# Designing a nanobody against a DUF2007 protein

The target is a DUF2007 domain-containing protein from Prolixibacteraceae, possibly just one domain of it: MNKSDELVLVFTGTEVEIKYFRAELEASGIAAIVKDGFAQGLKAGFVSDTASAIDLFVLAADAGKAQEIINDLKNTE

The starting binder is a nanobody (VHH), numbered sequentially rather than by an antibody scheme: EVQLVESGGGLVQAGESLRLSCAASGSLSHLLMMGWYRQPPGKQREGVAAILFDDGLEYAESVKGRFAISKANAKNTVYLQMNSLRPEDTAVYYCKVELVRGDYWGQGTQVTVSS

Folding the sequences together gives this model.
Amino acid sequence: MNKSDELVLVFTGTEVEIKYFRAELEASGIAAIVKDGFAQGLKAGFVSDTASAIDLFVLAADAGKAQEIINDLKNTE
Amino acid sequence: EVQLVESGGGLVQAGESLRLSCAASGSLSHLLMMGWYRQPPGKQREGVAAILFDDGLEYAESVKGRFAISKANAKNTVYLQMNSLRPEDTAVYYCKVELVRGDYWGQGTQVTVSS
Repeated sequence: MNKSDELVLVFTGTEVEIKYFRAELEASGIAAIVKDGFAQGLKAGFVSDTASAIDLFVLAADAGKAQEIINDLKNTE
Repeated sequence: EVQLVESGGGLVQAGESLRLSCAASGSLSHLLMMGWYRQPPGKQREGVAAILFDDGLEYAESVKGRFAISKANAKNTVYLQMNSLRPEDTAVYYCKVELVRGDYWGQGTQVTVSS
């Protein structure tokens, strides 16, 4: 496996957080991937206690920039 | 800081309607969702309806077709129109705002539906 092709974890969170950060990373030219797919088309809805352990990955070459973007978004006032 | 001001709760008869409002003030940077939760007597708080950052709508199955969530973007206000109310809709209703940096809750407003 080429190191530049390796996937690196950059965020773990709820479905809505993952959707949000994936959109932000893609807008910055970074492909973002959810490995386990957390039951594509989840039917539990927001009514039930939704698991907040969904993992978001990027290519290793993008990890530094991706982490900076995520951290900046978390710290914006 | 985010402050939430709720209004519109009260006592009504089954079959009637109520409209809840929640005005959010402060910085709403990186908004994930705005929505409504409720806590029925003796039960855990549950989600009712939400508008996501991409304008996606979510509803609890028990309220689909009777409740409608909407927003007024210029005022950072979310509304819950509750039609065809039933006694089981009796609960304290809470407004919630989720930002990337954290969650904020309103104080809650009582909705009571008598038969």

The site is largely helical. At the start, binder H30, L32, F53 and V100 surround target Y20, binder D54 forms a salt bridge with target K19, and binder Y37, A50 and E58 pack against target F46. All structures and outcomes here are predictions, with no binding measurements behind them.

## 1. E58V

Binder E58, in CDR2, rests against target F46. What happens with a small, nonpolar valine there?

Result: The candidate ranks about level with the start, which remains the running best. V58 also touches F46, so the acidic group seems unnecessary for this contact.

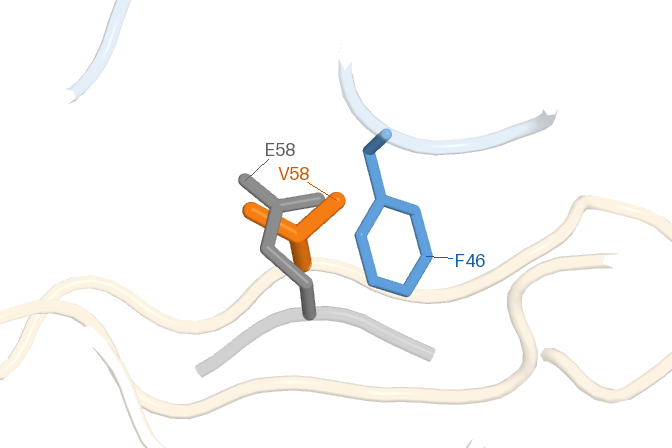
E58V beside target F46, with the old side chain gray, the new one orange and target residues blue. Each close-up shows one of several predicted models, with close polar atoms joined by dashes; the discussion ignores those that don't recur across predictions.

## 2. M33R and Y59A

M33, in CDR1, has no consistent target contact, and Y59, in CDR2, only grazes target F46. How do arginine and alanine fare in their places?

Result: A predicted gain, and both changes enter the running best. R33 packs against target V16 and F46, while A59 still grazes F46. Arginine's long chain may bridge these nonpolar residues, though neither change is tested alone.

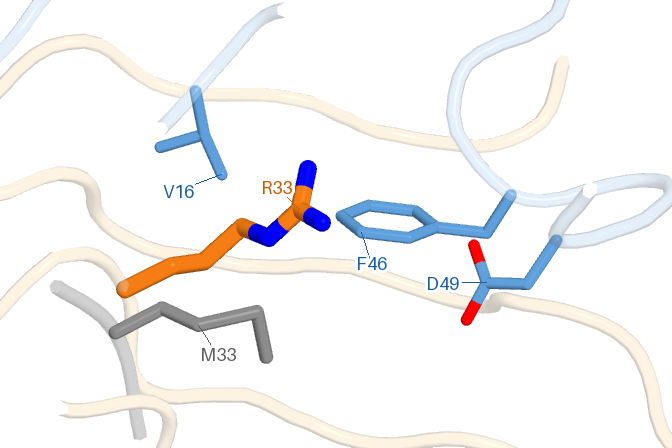
M33R with target V16, F46 and D49.

## 3. A59I

Binder A59 brushes target F46. Does the larger isoleucine make a difference?

Result: Predicted binding is essentially unchanged, and A59 stays. I59 makes the same marginal contact, suggesting that the added bulk finds little to pack against.

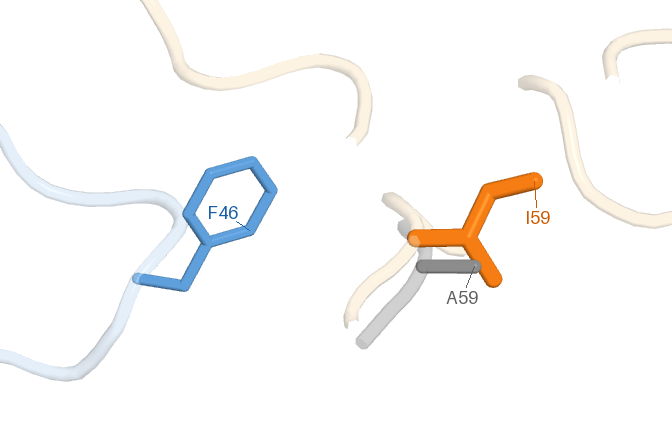
A59I near target F46.

## 4. H30Y

H30, in CDR1, hydrogen-bonds to target Y20 and T76 and packs against both, as well as L73. What does a different ring, tyrosine, do here?

Result: The modelled interface deteriorates sharply. Y30 keeps the packing but loses the hydrogen bonds. Histidine's ring nitrogens probably meet these hydroxyl groups in a geometry that tyrosine cannot reproduce.

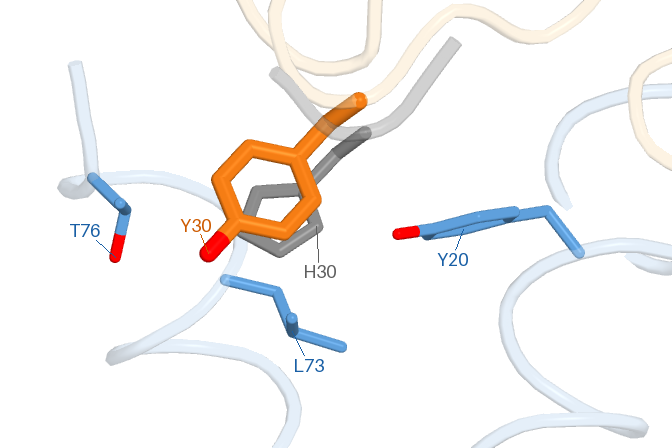
H30Y among target Y20, L73 and T76.

## 5. A50Y and V100Y

A50, in CDR2, touches target F46, and V100, in CDR3, sits against target Y20, F21 and K74. What if both become tyrosine?

Result: A large predicted loss, with no reliable bound arrangement. Either ring could crowd a space suited to a small side chain, but their effects cannot be separated.

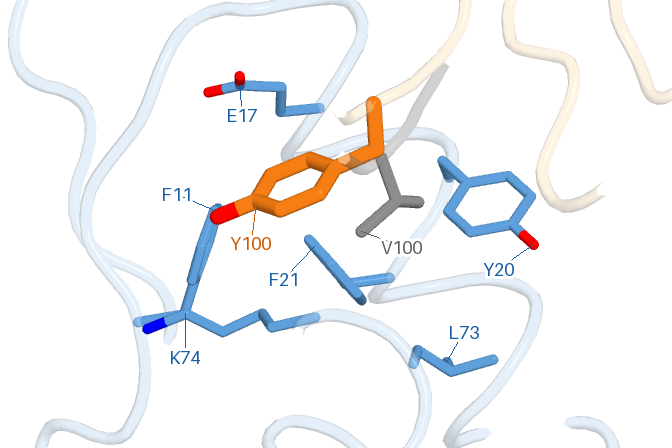
V100Y with target F11, E17, Y20, F21, L73 and K74.

## 6. L31Y and D54E

L31, in CDR1, skims target Y20, while D54, in CDR2, pairs with target K19. How does the binder respond to a ring at 31 and a longer acid at 54?

Result: The candidate ranks far lower and cannot be placed confidently on the target. Glutamate keeps the charge, so altered reach or a disturbed CDR1 may be responsible.

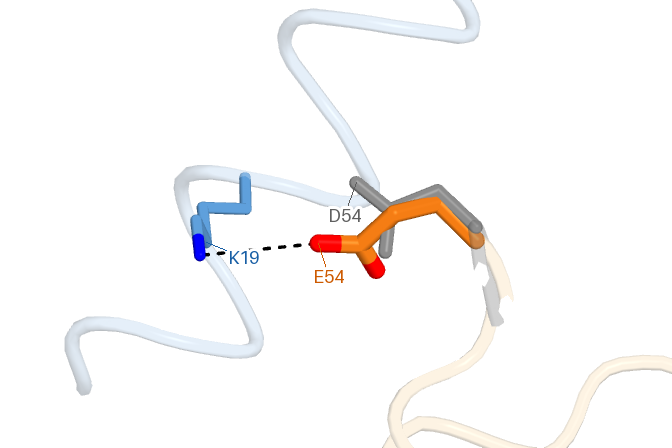
D54E beside target K19.

## 7. F53M and R101L

F53, in CDR2, lies against target K19 and Y20, and R101, in CDR3, touches target E77. What follows from substituting methionine and leucine?

Result: The pair is predicted to diminish binding greatly, and the docking becomes uncertain. Losing the flat ring at 53 is a plausible cause, though a positive charge near the target's acidic end also disappears.

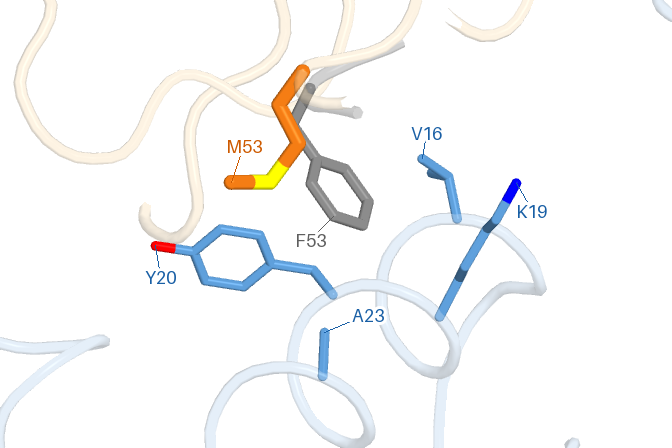
F53M, overlaid on the earlier design's pose, with target V16, K19, Y20 and A23.

## 8. F53L and D54T

Binder F53 packs on target K19 and Y20, and D54 supplies the salt bridge to K19. How do leucine and threonine compare?

Result: This is a much poorer predicted binder, with no trustworthy pose. Target K19 may need a ring along its carbon chain, an acid at its tip, or both.

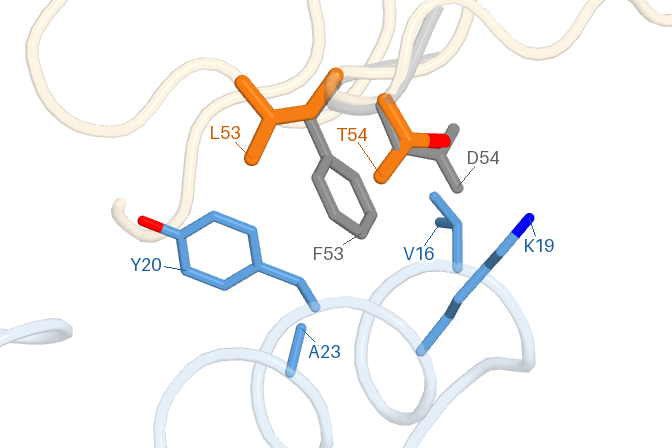
F53L and D54T, overlaid on the earlier design's pose, with target V16, K19, Y20 and A23.

## 9. L28M and E58V

L28, in CDR1, makes no regular target contact, and E58 leans on target F46. What does methionine at 28 do together with valine at 58?

Result: The modelled interface improves, and the running best adopts both changes. M28 makes no regular contact either, while V58 touches target K43 as well as F46. Binder G47 gains a backbone hydrogen bond with target V47, binder A60 packs against V47, and binder L52 meets target K19.

This suggests a closer fit overall. Since E58V alone was neutral in the starting design, the gain may depend on L28M or on the earlier changes.

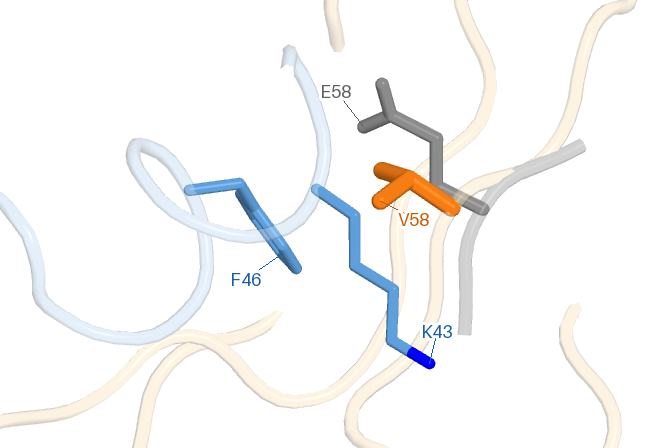
E58V with target K43 and F46.

## 10. R33Y and V58A

Binder R33 spans target V16 and F46, and V58 touches target K43 and F46. What comes of a ring at 33 and a smaller side chain at 58?

Result: A steep predicted loss. Y33 keeps arginine's partners, and A58 touches target L42 and F46, but the framework loosens. Binder Y37 and R45 lose target D49, and binder G47 loses its backbone hydrogen bond with F46. Binder E98 also ends up near target E17, a likely repulsion.

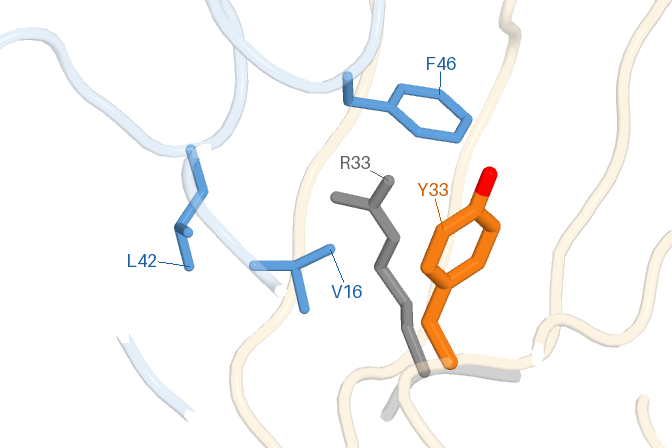
R33Y with target V16, L42 and F46.

## 11. R33F and A50Q

Binder R33 contacts target V16 and F46, and A50 also touches F46. How do phenylalanine and glutamine fit?

Result: The candidate ranks far below the running best. F33 retains only V16. Q50 packs against target F46 and V47 and hydrogen-bonds to the V47 backbone, but binder G47's backbone bonds and binder R45's salt bridge to target D49 vanish. The new contacts apparently cannot replace the framework's hold.

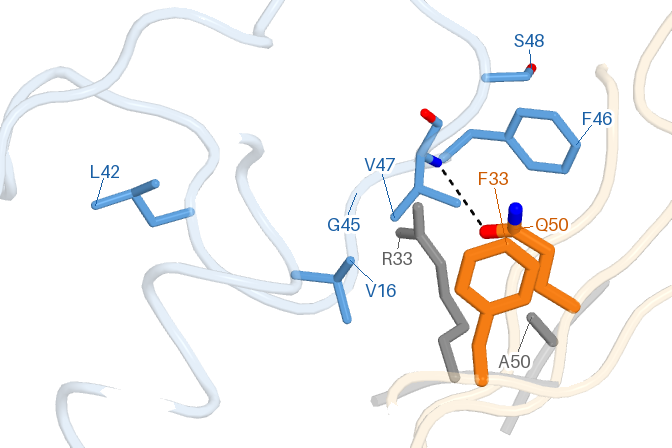
R33F and A50Q with target V16, L42, G45, F46, V47 and S48.

## 12. G56S

G56, in CDR2, has no lasting contact with the target. Does serine alter anything?

Result: The change is predicted to boost binding and joins the running best. S56 only brushes target K19, while binder V58 gains target L42 and binder R101 leaves target E77. These small shifts do not clearly explain the gain; serine may steady the loop by being less flexible than glycine.

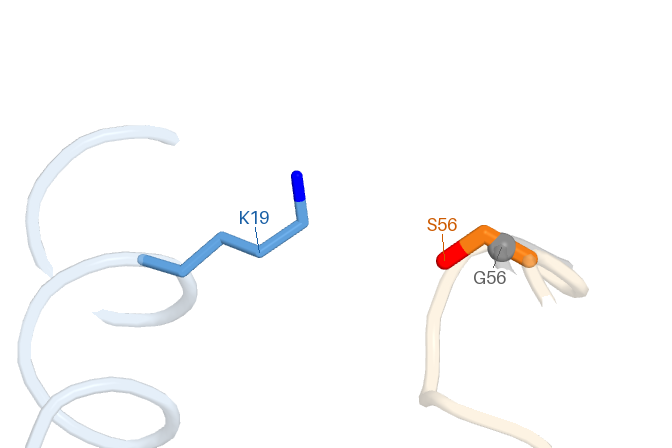
G56S near target K19.

## 13. L31P

Binder L31 has only a glancing contact with target Y20. What is the effect of proline?

Result: A large predicted loss, with no dependable pose. Proline restricts the backbone and lacks an amide hydrogen, so it may misplace the neighbouring binder residues H30 and L32.

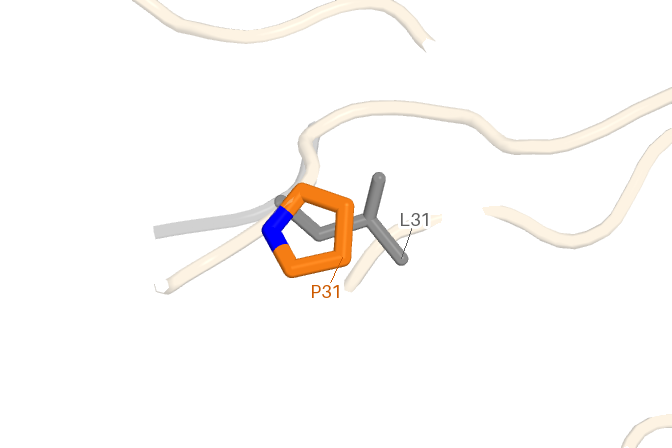
L31P, with no target residue close enough to be drawn.

## 14. R33G and D54E

Binder R33 packs on target V16 and F46, and D54 pairs with target K19. What if the first side chain is removed and the second lengthened?

Result: The modelled interface deteriorates severely. E54 keeps the salt bridge, but G33 has no stable contact. Binder Y37 and R45 lose target D49, and binder G47 loses its bond to F46. Framework contacts have weakened in each candidate that replaces R33, hinting that it supports them, although another change always accompanies it.

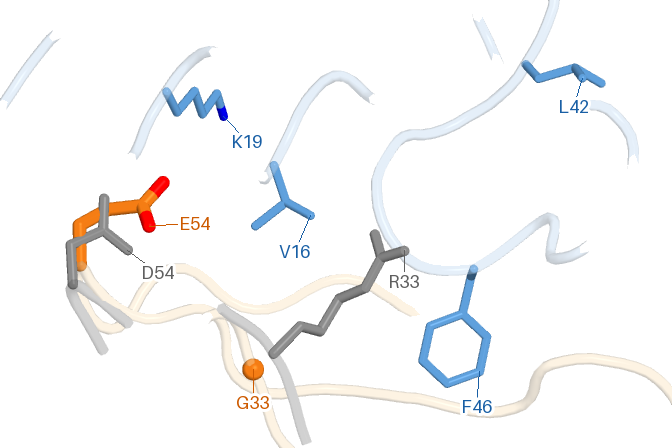
R33G and D54E with target V16, K19, L42 and F46.

## 15. L52S and F53I

In the binder's CDR2, L52 touches target V16, K19 and L42, and F53 touches K19, Y20 and A23. How do serine and isoleucine perform?

Result: The candidate ranks much lower, and its position on the target is uncertain. Both changes shrink the nonpolar surface, probably leaving this helix poorly covered.

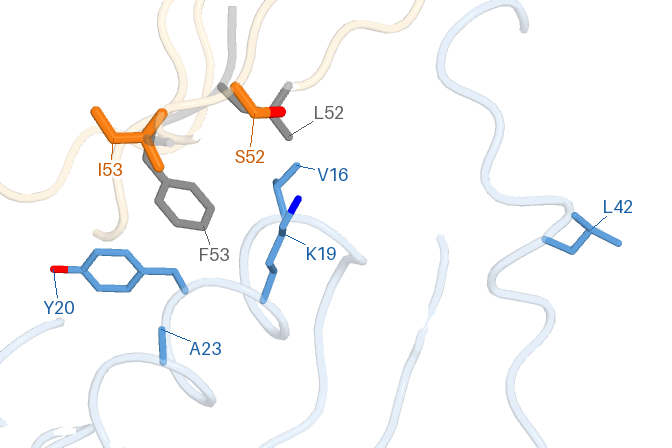
L52S and F53I with target V16, K19, Y20, A23 and L42.

## 16. S29N and D54S

S29, in CDR1, hydrogen-bonds to the backbone of target E77, and D54 pairs with target K19. What do asparagine and serine offer?

Result: A far poorer predicted binder. N29 keeps the hydrogen bond and packs against target T76 and E77, but S54 has no steady partner. Binder R45's salt bridge and G47's backbone bonds also disappear. The missing charge at 54 is a likely contributor, though it is not isolated.

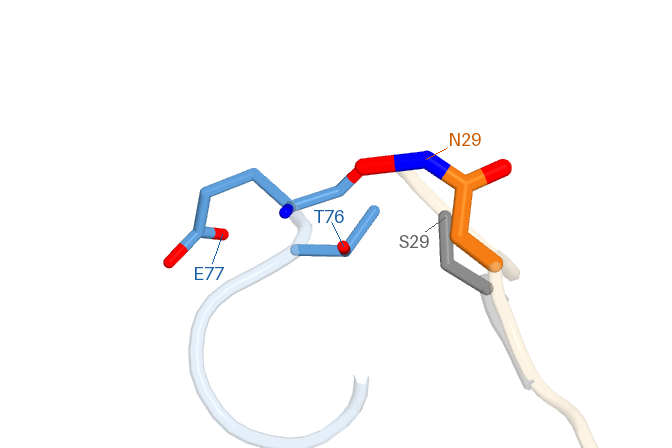
S29N with target T76 and E77.

## 17. D54Y

Binder D54 offers its negative charge to target K19. What happens when tyrosine takes its place?

Result: The change is predicted to diminish binding sharply, and no convincing pose emerges. Tyrosine cannot form the salt bridge, and its bulk may also fit badly.

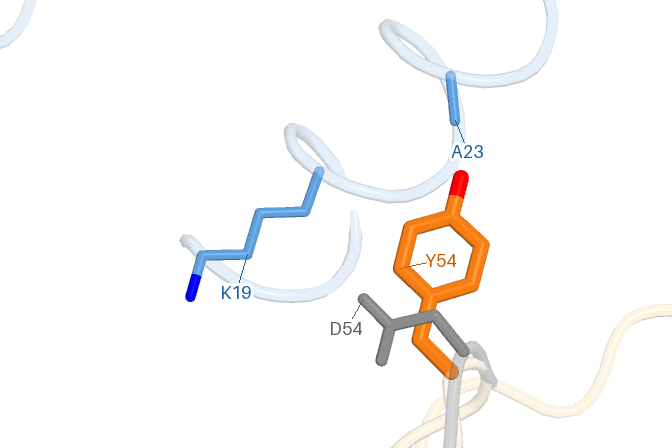
D54Y near target K19 and A23.

## 18. L31P and L52Y

Binder L31 grazes target Y20, and L52 packs against target V16, K19 and L42. How do proline and tyrosine behave together?

Result: A heavy predicted loss. P31 makes no consistent contact, and Y52 keeps V16 and K19 but loses L42. Binder R33 gains a salt bridge with target E15, yet binder H30 loses its hydrogen bond to Y20 and its packing on target L73 and T76. This fits the idea that proline distorts CDR1.

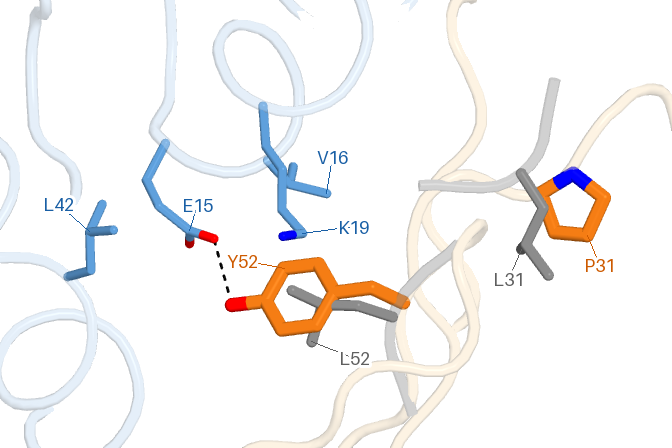
L52Y and L31P with target E15, V16, K19 and L42.

## The final design

Candidate 12 is the best overall, carrying L28M, M33R, G56S, E58V and Y59A. It ranks far above the start, and its interface is predicted with confidence.

Its sequence is: EVQLVESGGGLVQAGESLRLSCAASGSMSHLLRMGWYRQPPGKQREGVAAILFDDSLVAAESVKGRFAISKANAKNTVYLQMNSLRPEDTAVYYCKVELVRGDYWGQGTQVTVSS

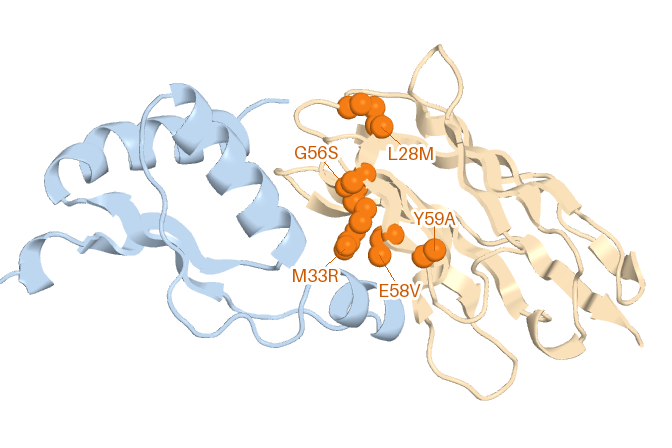
The final complex, with the target pale blue, the binder pale orange and side chains that differ from the start as orange spheres.

## What this target wants

Around target Y20, the predictions favor histidine at binder position 30 for its hydrogen bonds, with nonpolar L32 and a compact V100 alongside. At target K19, they favor aspartate at 54, flanked by the packing of L52 and aromatic F53. Serine at 56 is preferred to glycine, perhaps for loop shape.

Around target F46, they favor arginine at 33, a small residue at 50 and valine at 58, although the evidence comes mostly from paired changes. The framework belongs to the interface too: binder Y37 and R45 engage target D49, and binder G47 bonds to the backbone of target F46 and V47.

The predictions argue against proline at 31, tyrosine at 30 or 54, and combinations that remove the ring at 53 or enlarge position 50. A new local contact appears to be worth little when it costs the H30 hydrogen bonds or the framework's hold.